The target is 2-amino-3,7-dideoxy-D-threo-hept-6-ulosonate synthase from Klebsiella pneumoniae.

Target sequence: MELGADVIKTRFTGSPEDRLIVEAAGVPVLALGGPKTGIDGYFKFVQHCMQMGAKGVAVGRNITQDPQPAKVVAGLNAIIHENATAEDAYSLYMAK

Starting nanobody, numbered sequentially along the chain: EVQLVESGGGLVQAGGSLRLSCVASGITVSDHRLAWYRQPPGNERDWVATIGPRYTLYADSVKGRFTVSRDNAKNTLYLQMNSLEPEDTATYYCWDKDTKIWGQGTLVTVSS

Predicted starting complex, target first:
């Protein structure tokens, strides 16, 4: 139990069956997983997890290993807190 | 047929303000995700701002100075540009993210 007794972290697959994880949990769920090779794919995965009912994602390599970690955070905040799309997050990531 | 027509560009002194308009036909602006881009002379087209159903997003370079909005009765997207700097000189385009259609652009020149 990494975050406390009332939050679950678990791996999402990127498929519609991920909804069953959230329905079964009974507590807020933070999603783990996602592609390792592209920020555009990662933003799509995060949008999917939010659509399935996750309350957010567990952060890790996708921020710490990215050449623009602050831009990743901006994109994630837009998706998680502003209900923006993965394409919008990518616009924030690429913006000058 | 979807068409976006920008207007309101021109020459403005640094520190000044300008409002760009993008009149849409063939779509309803309240139903679409719309964006402003700009292309400085000799450079690539850069994202400026997006307006979605319940959110607005801005590039860091314009945050606090530019405001995107829409007027549903006129089916028009606006970009209010305040505190203009010479670096804001560009051709400004509106873009409908849902249909992938661009406007023709309107030139903004900011002089010192």
């Amino acid at each position: 139990m990494e975050l406390g007794a009332d939050v679950i972290k678990t791996r999402f697959t990127g498929s519609p069956e991920d909804r069953l994880i959230v329905e079964a949990a009974g507590v807020p769920v933070l999603a783990l997983g996602g592609p390792k090779t592209g920020i555009d794919g990662y933003f799509k995965f995060v949008q999917h997890c939010m659509q399935m009912g996750a309350k957010g994602v567990a952060v890790g390599r996708n921020i710490t290993q990215d050449p623009q970690p602050a831009k990743v955070v901006a994109g994630l905040n837009a998706i998680i807190h502003e209900n923006a799309t993965a394409e919008d997050a990518y616009s924030l990531y690429m913006a000058k | 047929e979807v068409q976006l027509v920008e207007s309101g560009g021109g020459l403005v002194q640094a520190g000044g303000s300008l409002r760009l308009s993008c009149v849409a036909s063939g779509i309803t602006v309240s139903d679409h995700r719309l964006a402003w881009y700009r292309q400085p002379p000799g450079n690539e087209r850069d994202w400026v701002a997006t307006i979605g159903p319940r959110y607005t997003l801005y590039a860091d370079s314009v945050k606090g100075r530019f405001t995107v909005s829409r007027d549903n009765a006129k089916n028009t997207l606006y970009l209010q540009m305040n505190s203009l700097e010479p670096e804001d000189t560009a051709t400004y385009y509106c873009w409908d993210k849902d249909t992938k259609i661009w406007g023709q652009g309107t030139l903004v020149t900011v002089s010192s």

The structures, and every verdict on whether binding rose, fell or held, were computed rather than measured.

The first candidate was L57I+K97R, and once it was in place the binder was predicted to hold the target more loosely. Binder L57 in CDR2 had rested against target D88 and L92, while K97 in CDR3 had formed a salt bridge with D88. The variant could not be placed reliably. Both substitutions were conservative, but a branch nearer the backbone or a bulkier charged group may have fitted poorly around D88. Neither could be blamed individually.

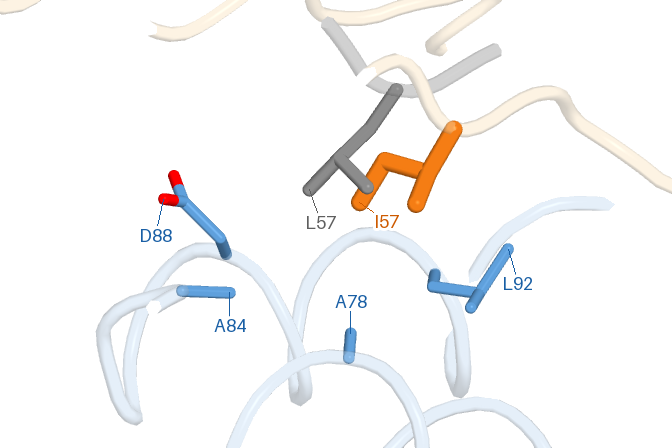
Binder L57I near target A78, A84, D88 and L92, with the old side chain gray, the new one orange and target residues blue. Only one of the repeated predictions is pictured each time, with dashes for its possible hydrogen bonds; the text counts only contacts that most of the models share.

Introduced into the starting binder, K100S gave a lower predicted affinity. K100 in CDR3 had no stable contact with the target at this stage, and the serine variant had no dependable pose, so the contacts did not explain the loss. Removing a positive charge near an acidic surface was one possible cause.

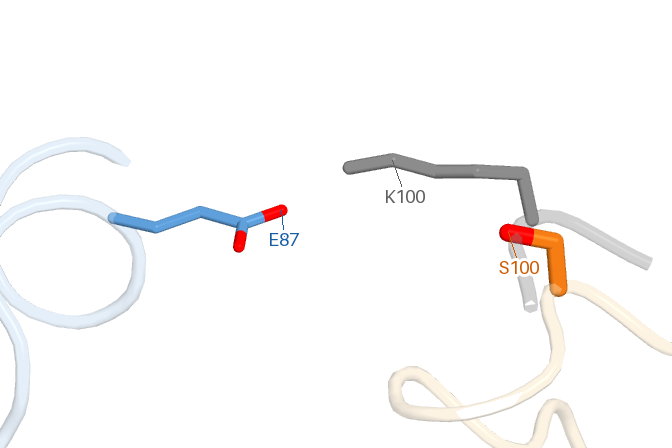
Binder K100S shown with target E87.

My read on Y55M, going by the prediction, was a probable loss in affinity. Binder Y55 in CDR2 had lain against target N83, A84 and D88 and hydrogen-bonded to D88. Methionine offered neither the flat ring nor the hydroxyl, which may be why no convincing complex emerged with the rest of the binder unchanged.

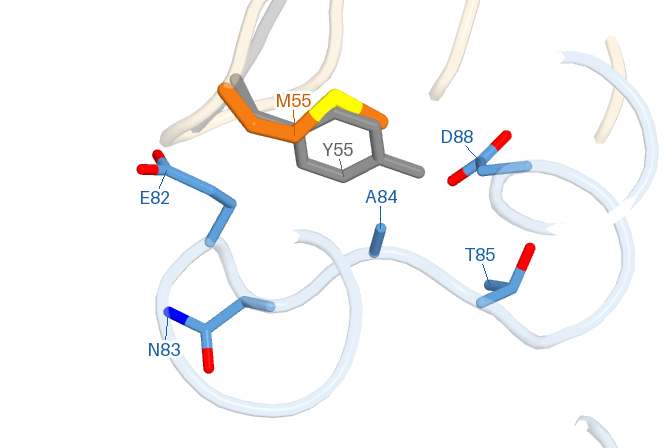
Binder Y55M beside target E82, N83, A84, T85 and D88.

For the binder carrying T50N, the modelled association was disfavored relative to the working design, still the starting sequence. T50 in CDR2 had only grazed target D88, and the variant's placement was uncertain. Asparagine replaced a compact, branched side chain with a longer polar amide, perhaps an awkward shape for that space.

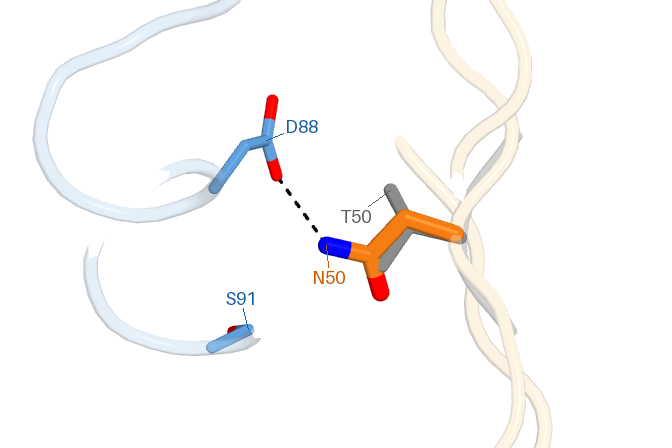
Binder T50N with target D88 and S91.

Under Y55M+K97G, the computed affinity did not move appreciably, and the working design was kept. Binder M55 leaned on target E82 in place of the tyrosine's contacts, and G97 gave up the salt bridge to target D88. Meanwhile binder R33 gained a salt bridge to D88 and lost its hydrogen bond to target T85. Since Y55M alone had hurt, K97G apparently compensated, possibly by leaving D88 available to R33.

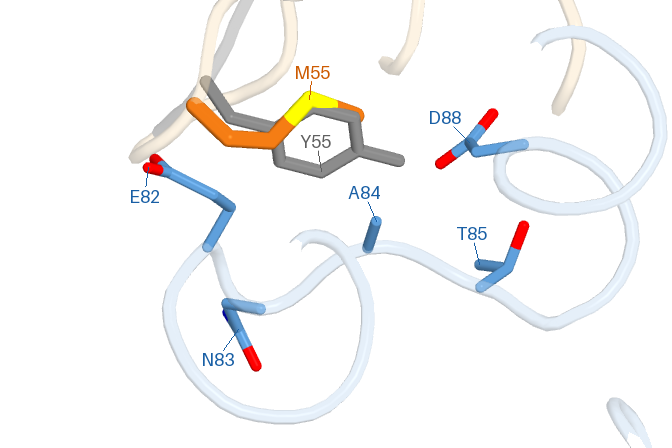
The Y55M substitution of this pair, with target E82, N83, A84, T85 and D88.

Predicted binding by the Y55R+Y58F variant trailed that of the working design by a wide margin. Binder Y58 had only brushed target L92, whereas Y55 had supplied both packing and a hydrogen bond, so I suspected position 55, although the pair did not separate them. Arginine might look suited to the nearby target carboxylates, but the added charge did not yield a credible pose.

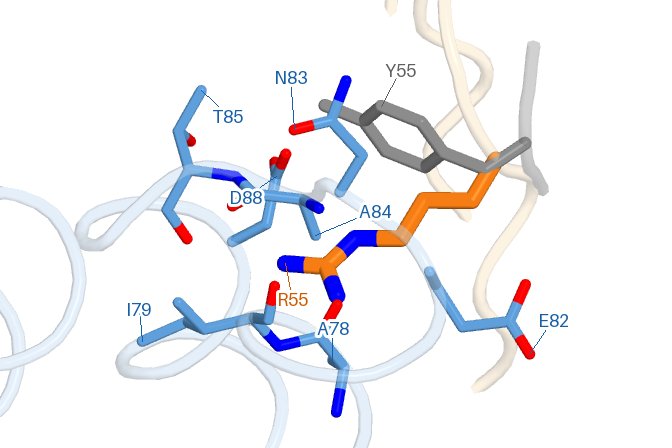
Binder Y55R, laid onto the earlier design's pose, among target residues including E82, N83, A84 and D88.

With R33H in place, the binder was expected to grip the target more loosely. R33 in CDR1 had packed against target T85, hydrogen-bonded to it and formed a salt bridge with target E87. Histidine is shorter and mostly uncharged at neutral pH, so it probably could not do both jobs. No well-defined complex was found.

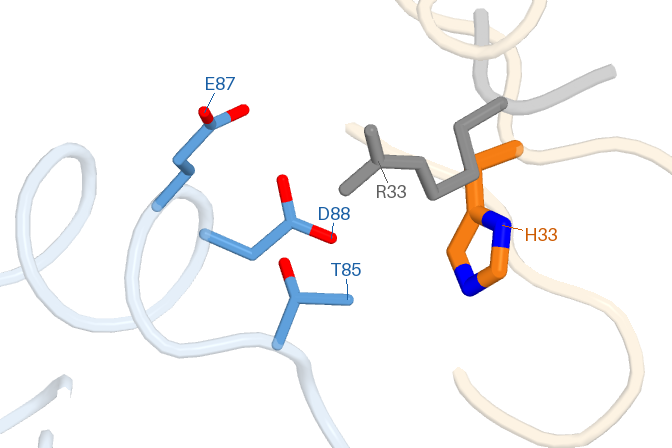
Binder R33H near target T85, E87 and D88.

Introduced at the same position, R33N gave a compromised predicted affinity. Asparagine can donate hydrogen bonds, but it lacks the reach and charge with which arginine had engaged target T85 and E87. The pose was again unresolved, suggesting that polarity alone was not enough here.

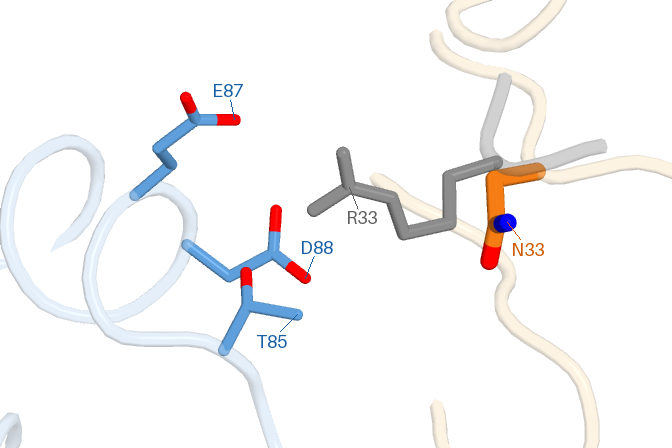
Binder R33N near target T85, E87 and D88.

I read the prediction for S30R+K97N as a probable gain in affinity, and this pair became part of the working design. Binder position 30 in CDR1 made no lasting contact as either serine or arginine. N97 dropped the salt bridge to target D88, while framework residue S61 gained a hydrogen bond to the backbone of target K96. The local contacts did not explain the gain, and neither substitution could claim it alone. Still, as with K97G, the lysine's salt bridge looked dispensable, and its removal may have let the binder settle differently.

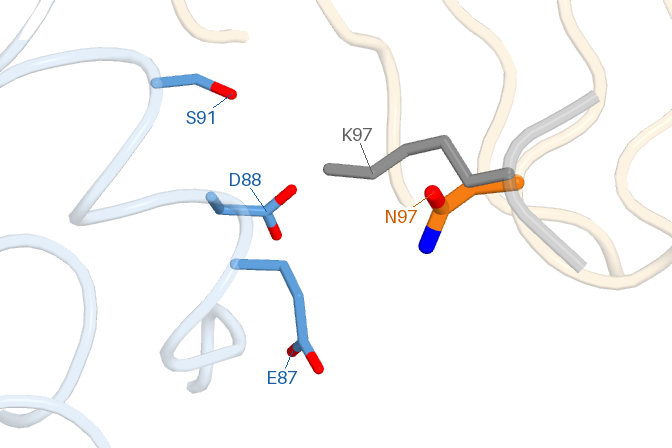
Binder K97N with target E87, D88 and S91.

For the binder carrying R54Y+Y55I, the computed association was strongly disfavored relative to the new working design. Binder R54 had no persistent partner, but Y55 had been packing against target A84 and D88 and hydrogen-bonding to D88. The variant could not be positioned with confidence. Isoleucine cannot make that side-chain bond or mimic a ring, which made it the likelier culprit.

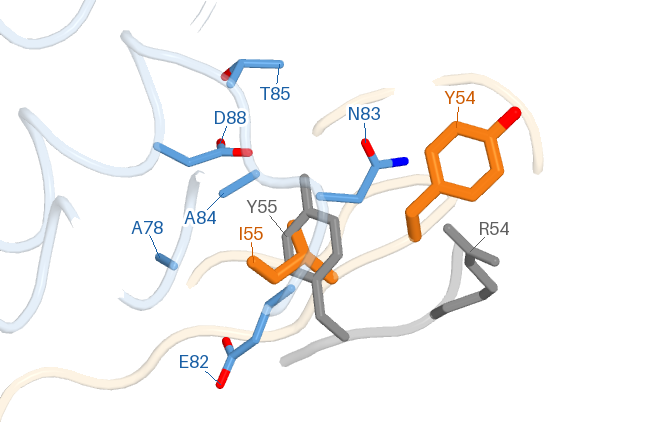
Binder R54Y+Y55I among target A78, E82, N83, A84, T85 and D88.

Under P53K+R54G, the predicted affinity moved upward, and both substitutions were carried forward. In CDR2, K53 made no stable contact, like the proline before it, and G54 only skimmed target E82. Their neighbor Y55 regained its packing against target N83, although binder S61 lost its bond to the target K96 backbone. Removing a proline and adding a glycine may have loosened the loop enough to seat the tyrosine better, but their separate effects were not tested.

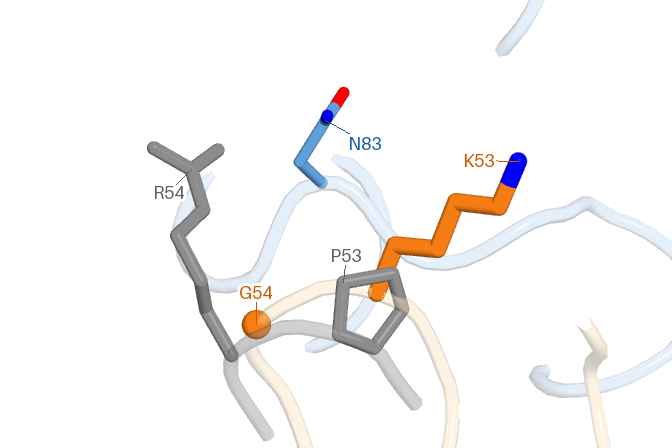
Binder P53K+R54G shown with target N83.

Modelled binding by the N97K+K100R variant fell behind that of the working design. The restored binder K97 packed against target D88 and formed a salt bridge with it. However, binder K100 had by now acquired a salt bridge to target E87, and R100 did not keep it. The candidate thus exchanged one ion pair for another, apparently a poor trade. Keeping the positive charge at position 100 had not been enough to keep its contact.

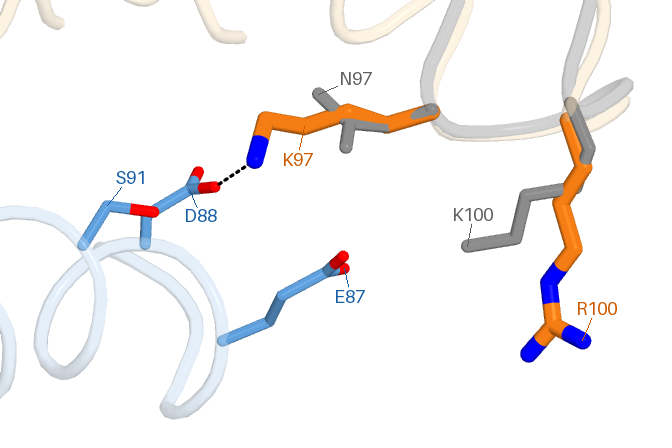
Binder N97K+K100R with target E87, D88 and S91.

Once Y55N+L57Y was introduced, the binder was predicted to bind far more loosely. Binder Y55 had covered target N83, A84 and D88, and L57 had met target A78, D88 and L92. The variant had no trustworthy pose. Shrinking one side chain while enlarging the other probably disrupted their shared packing around D88, and a tyrosine at 57 evidently did not stand in for the one at 55.

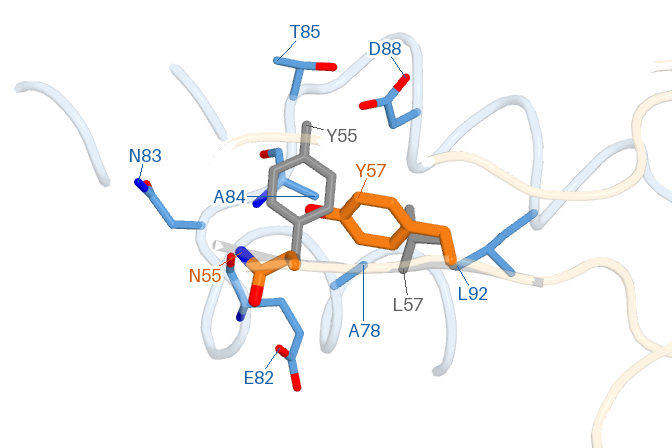
Binder Y55N+L57Y, laid onto the earlier design's pose, with target residues including A78, N83, A84, D88 and L92.

Placed alone into the working design, Y55L gave a severely compromised computed affinity. No reliable arrangement replaced the tyrosine's packing against target N83, A84 and D88 or its hydrogen bond to D88. This single substitution was cleaner evidence than the pairs. Hydrophobic bulk seemed insufficient, though it remained open whether the ring or the hydroxyl mattered more.

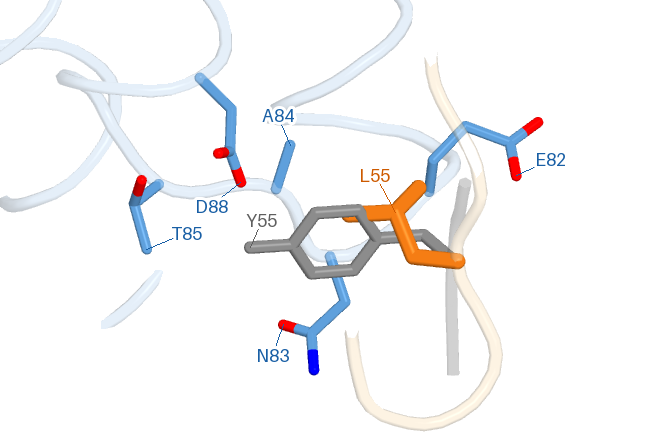
Binder Y55L beside target E82, N83, A84, T85 and D88.

My take on the Y55V+Y58H prediction was a large probable loss in affinity. Binder Y58 had still made only glancing contact with target L92, and the variant's binding mode was undetermined. Valine is even smaller than leucine, so losing the Y55 contacts could have accounted for the result, although a cost from H58 could not be excluded.

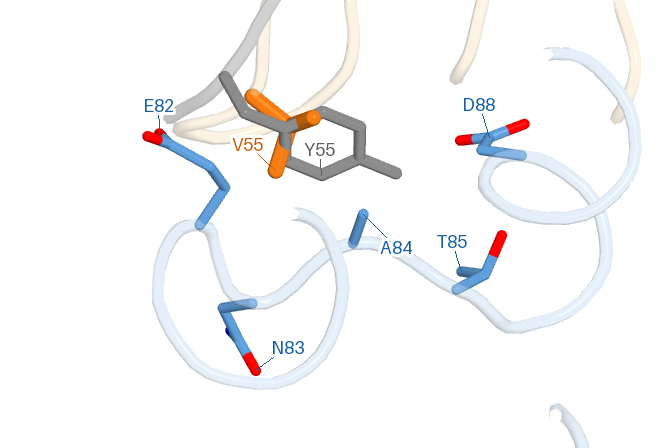
Binder Y55V, laid onto the earlier design's pose, near target E82, N83, A84, T85 and D88.

For the binder carrying R33P+Y58F, the predicted association was heavily disfavored relative to the working design. Binder R33 had by then been bridging to both target E87 and D88, as well as packing against and hydrogen-bonding to T85. P33 kept none of this, while binder F58 brushed target L92 just as the tyrosine had. That pointed to position 33, where proline removed the charge and may also have distorted CDR1.

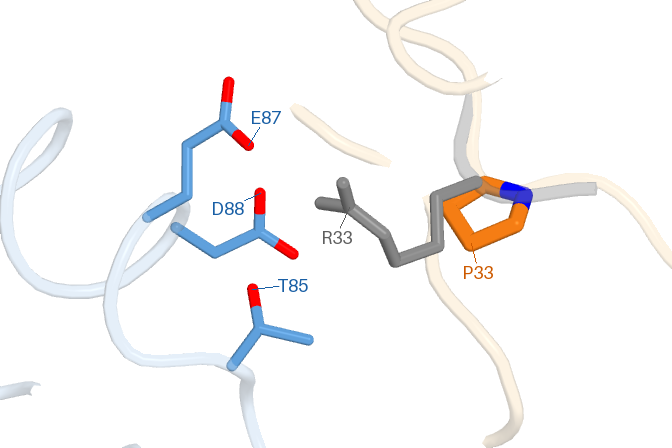
Binder R33P with target T85, E87 and D88.

Under T50V, the modelled affinity rose, and the substitution joined the working design. Binder T50 had scarcely reached target D88, whereas V50 packed against it. Elsewhere, binder S61 recovered its hydrogen bond to the target K96 backbone, and binder L57 lost its packing against target L92. Valine keeps threonine's branched shape but has a methyl in place of the hydroxyl. Together with T50N on the earlier background, this suggested that the site preferred a compact nonpolar group, even beside an acidic residue.

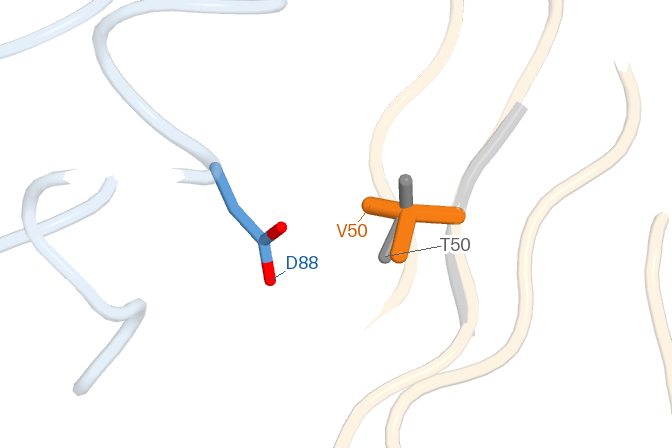
Binder T50V next to target D88.

Predicted binding by the R33I+Y55L variant lagged far behind that of the working design. Binder R33 had engaged target T85, E87 and D88, and Y55 had engaged N83, A84 and D88. Two aliphatic side chains could supply none of their salt bridges or side-chain hydrogen bonds, and no convincing pose remained. This agreed with the earlier single substitutions at both positions.

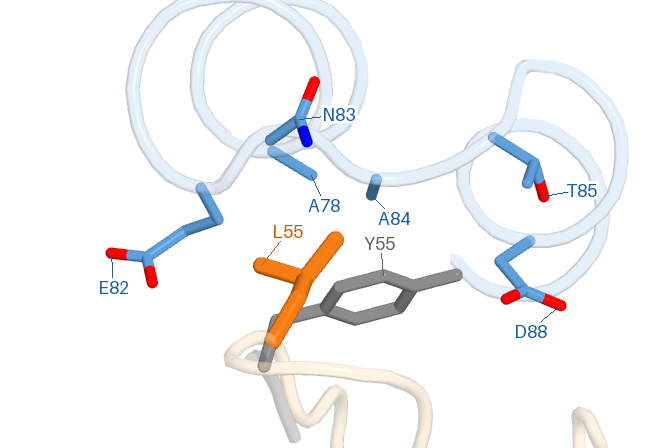
The Y55L substitution of this pair, laid onto the earlier design's pose, with target A78, E82, N83, A84, T85 and D88.

The best design overall was S30R+T50V+P53K+R54G+K97N. It was predicted to bind far better than the starting nanobody, and its interface was modelled with confidence.

Final sequence: EVQLVESGGGLVQAGGSLRLSCVASGITVRDHRLAWYRQPPGNERDWVAVIGKGYTLYADSVKGRFTVSRDNAKNTLYLQMNSLEPEDTATYYCWDNDTKIWGQGTLVTVSS

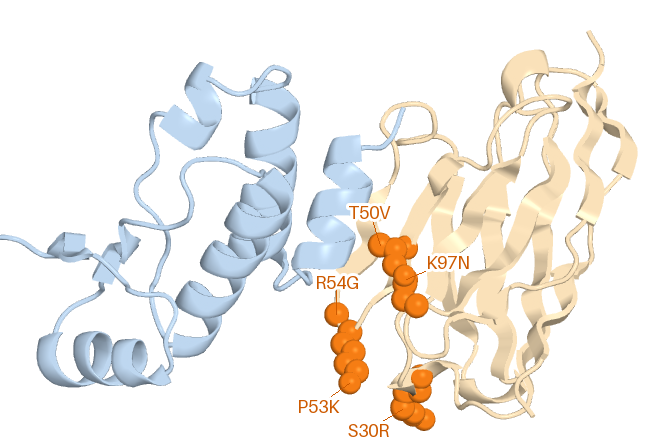
The whole final complex, with the target pale blue, the binder pale orange and the side chains that differ from the start as orange spheres.

For this target, the predictions favored a binder built around the acidic helix residues E87 and D88 and the adjoining N83 to T85 loop. On the binder, that meant a long, positive arginine at 33 to reach T85 and both carboxylates, and a tyrosine at 55 to cover the loop and hydrogen-bond to D88. It also meant a lysine at 100 paired with target E87, a small nonpolar valine at 50 against D88, and a retained leucine at 57 against A78 and D88. The binder's framework supplied the rest, although these positions were never varied: W47 lay against target S91, L92 and A95, D46 and S61 held target K96, and D60 paired with target K71.

The predictions disfavored shorter, neutral residues at binder position 33, asparagine at 50 and serine at 100. They also disfavored replacing Y55, which broke even only when methionine came with K97G. A neutral residue at 97 and a presumably more flexible loop at 53 and 54 were favored, each as part of a pair. Adding a salt bridge for its own sake was not rewarded, since restoring the one from binder K97 to target D88, alongside K100R, lowered the predicted affinity.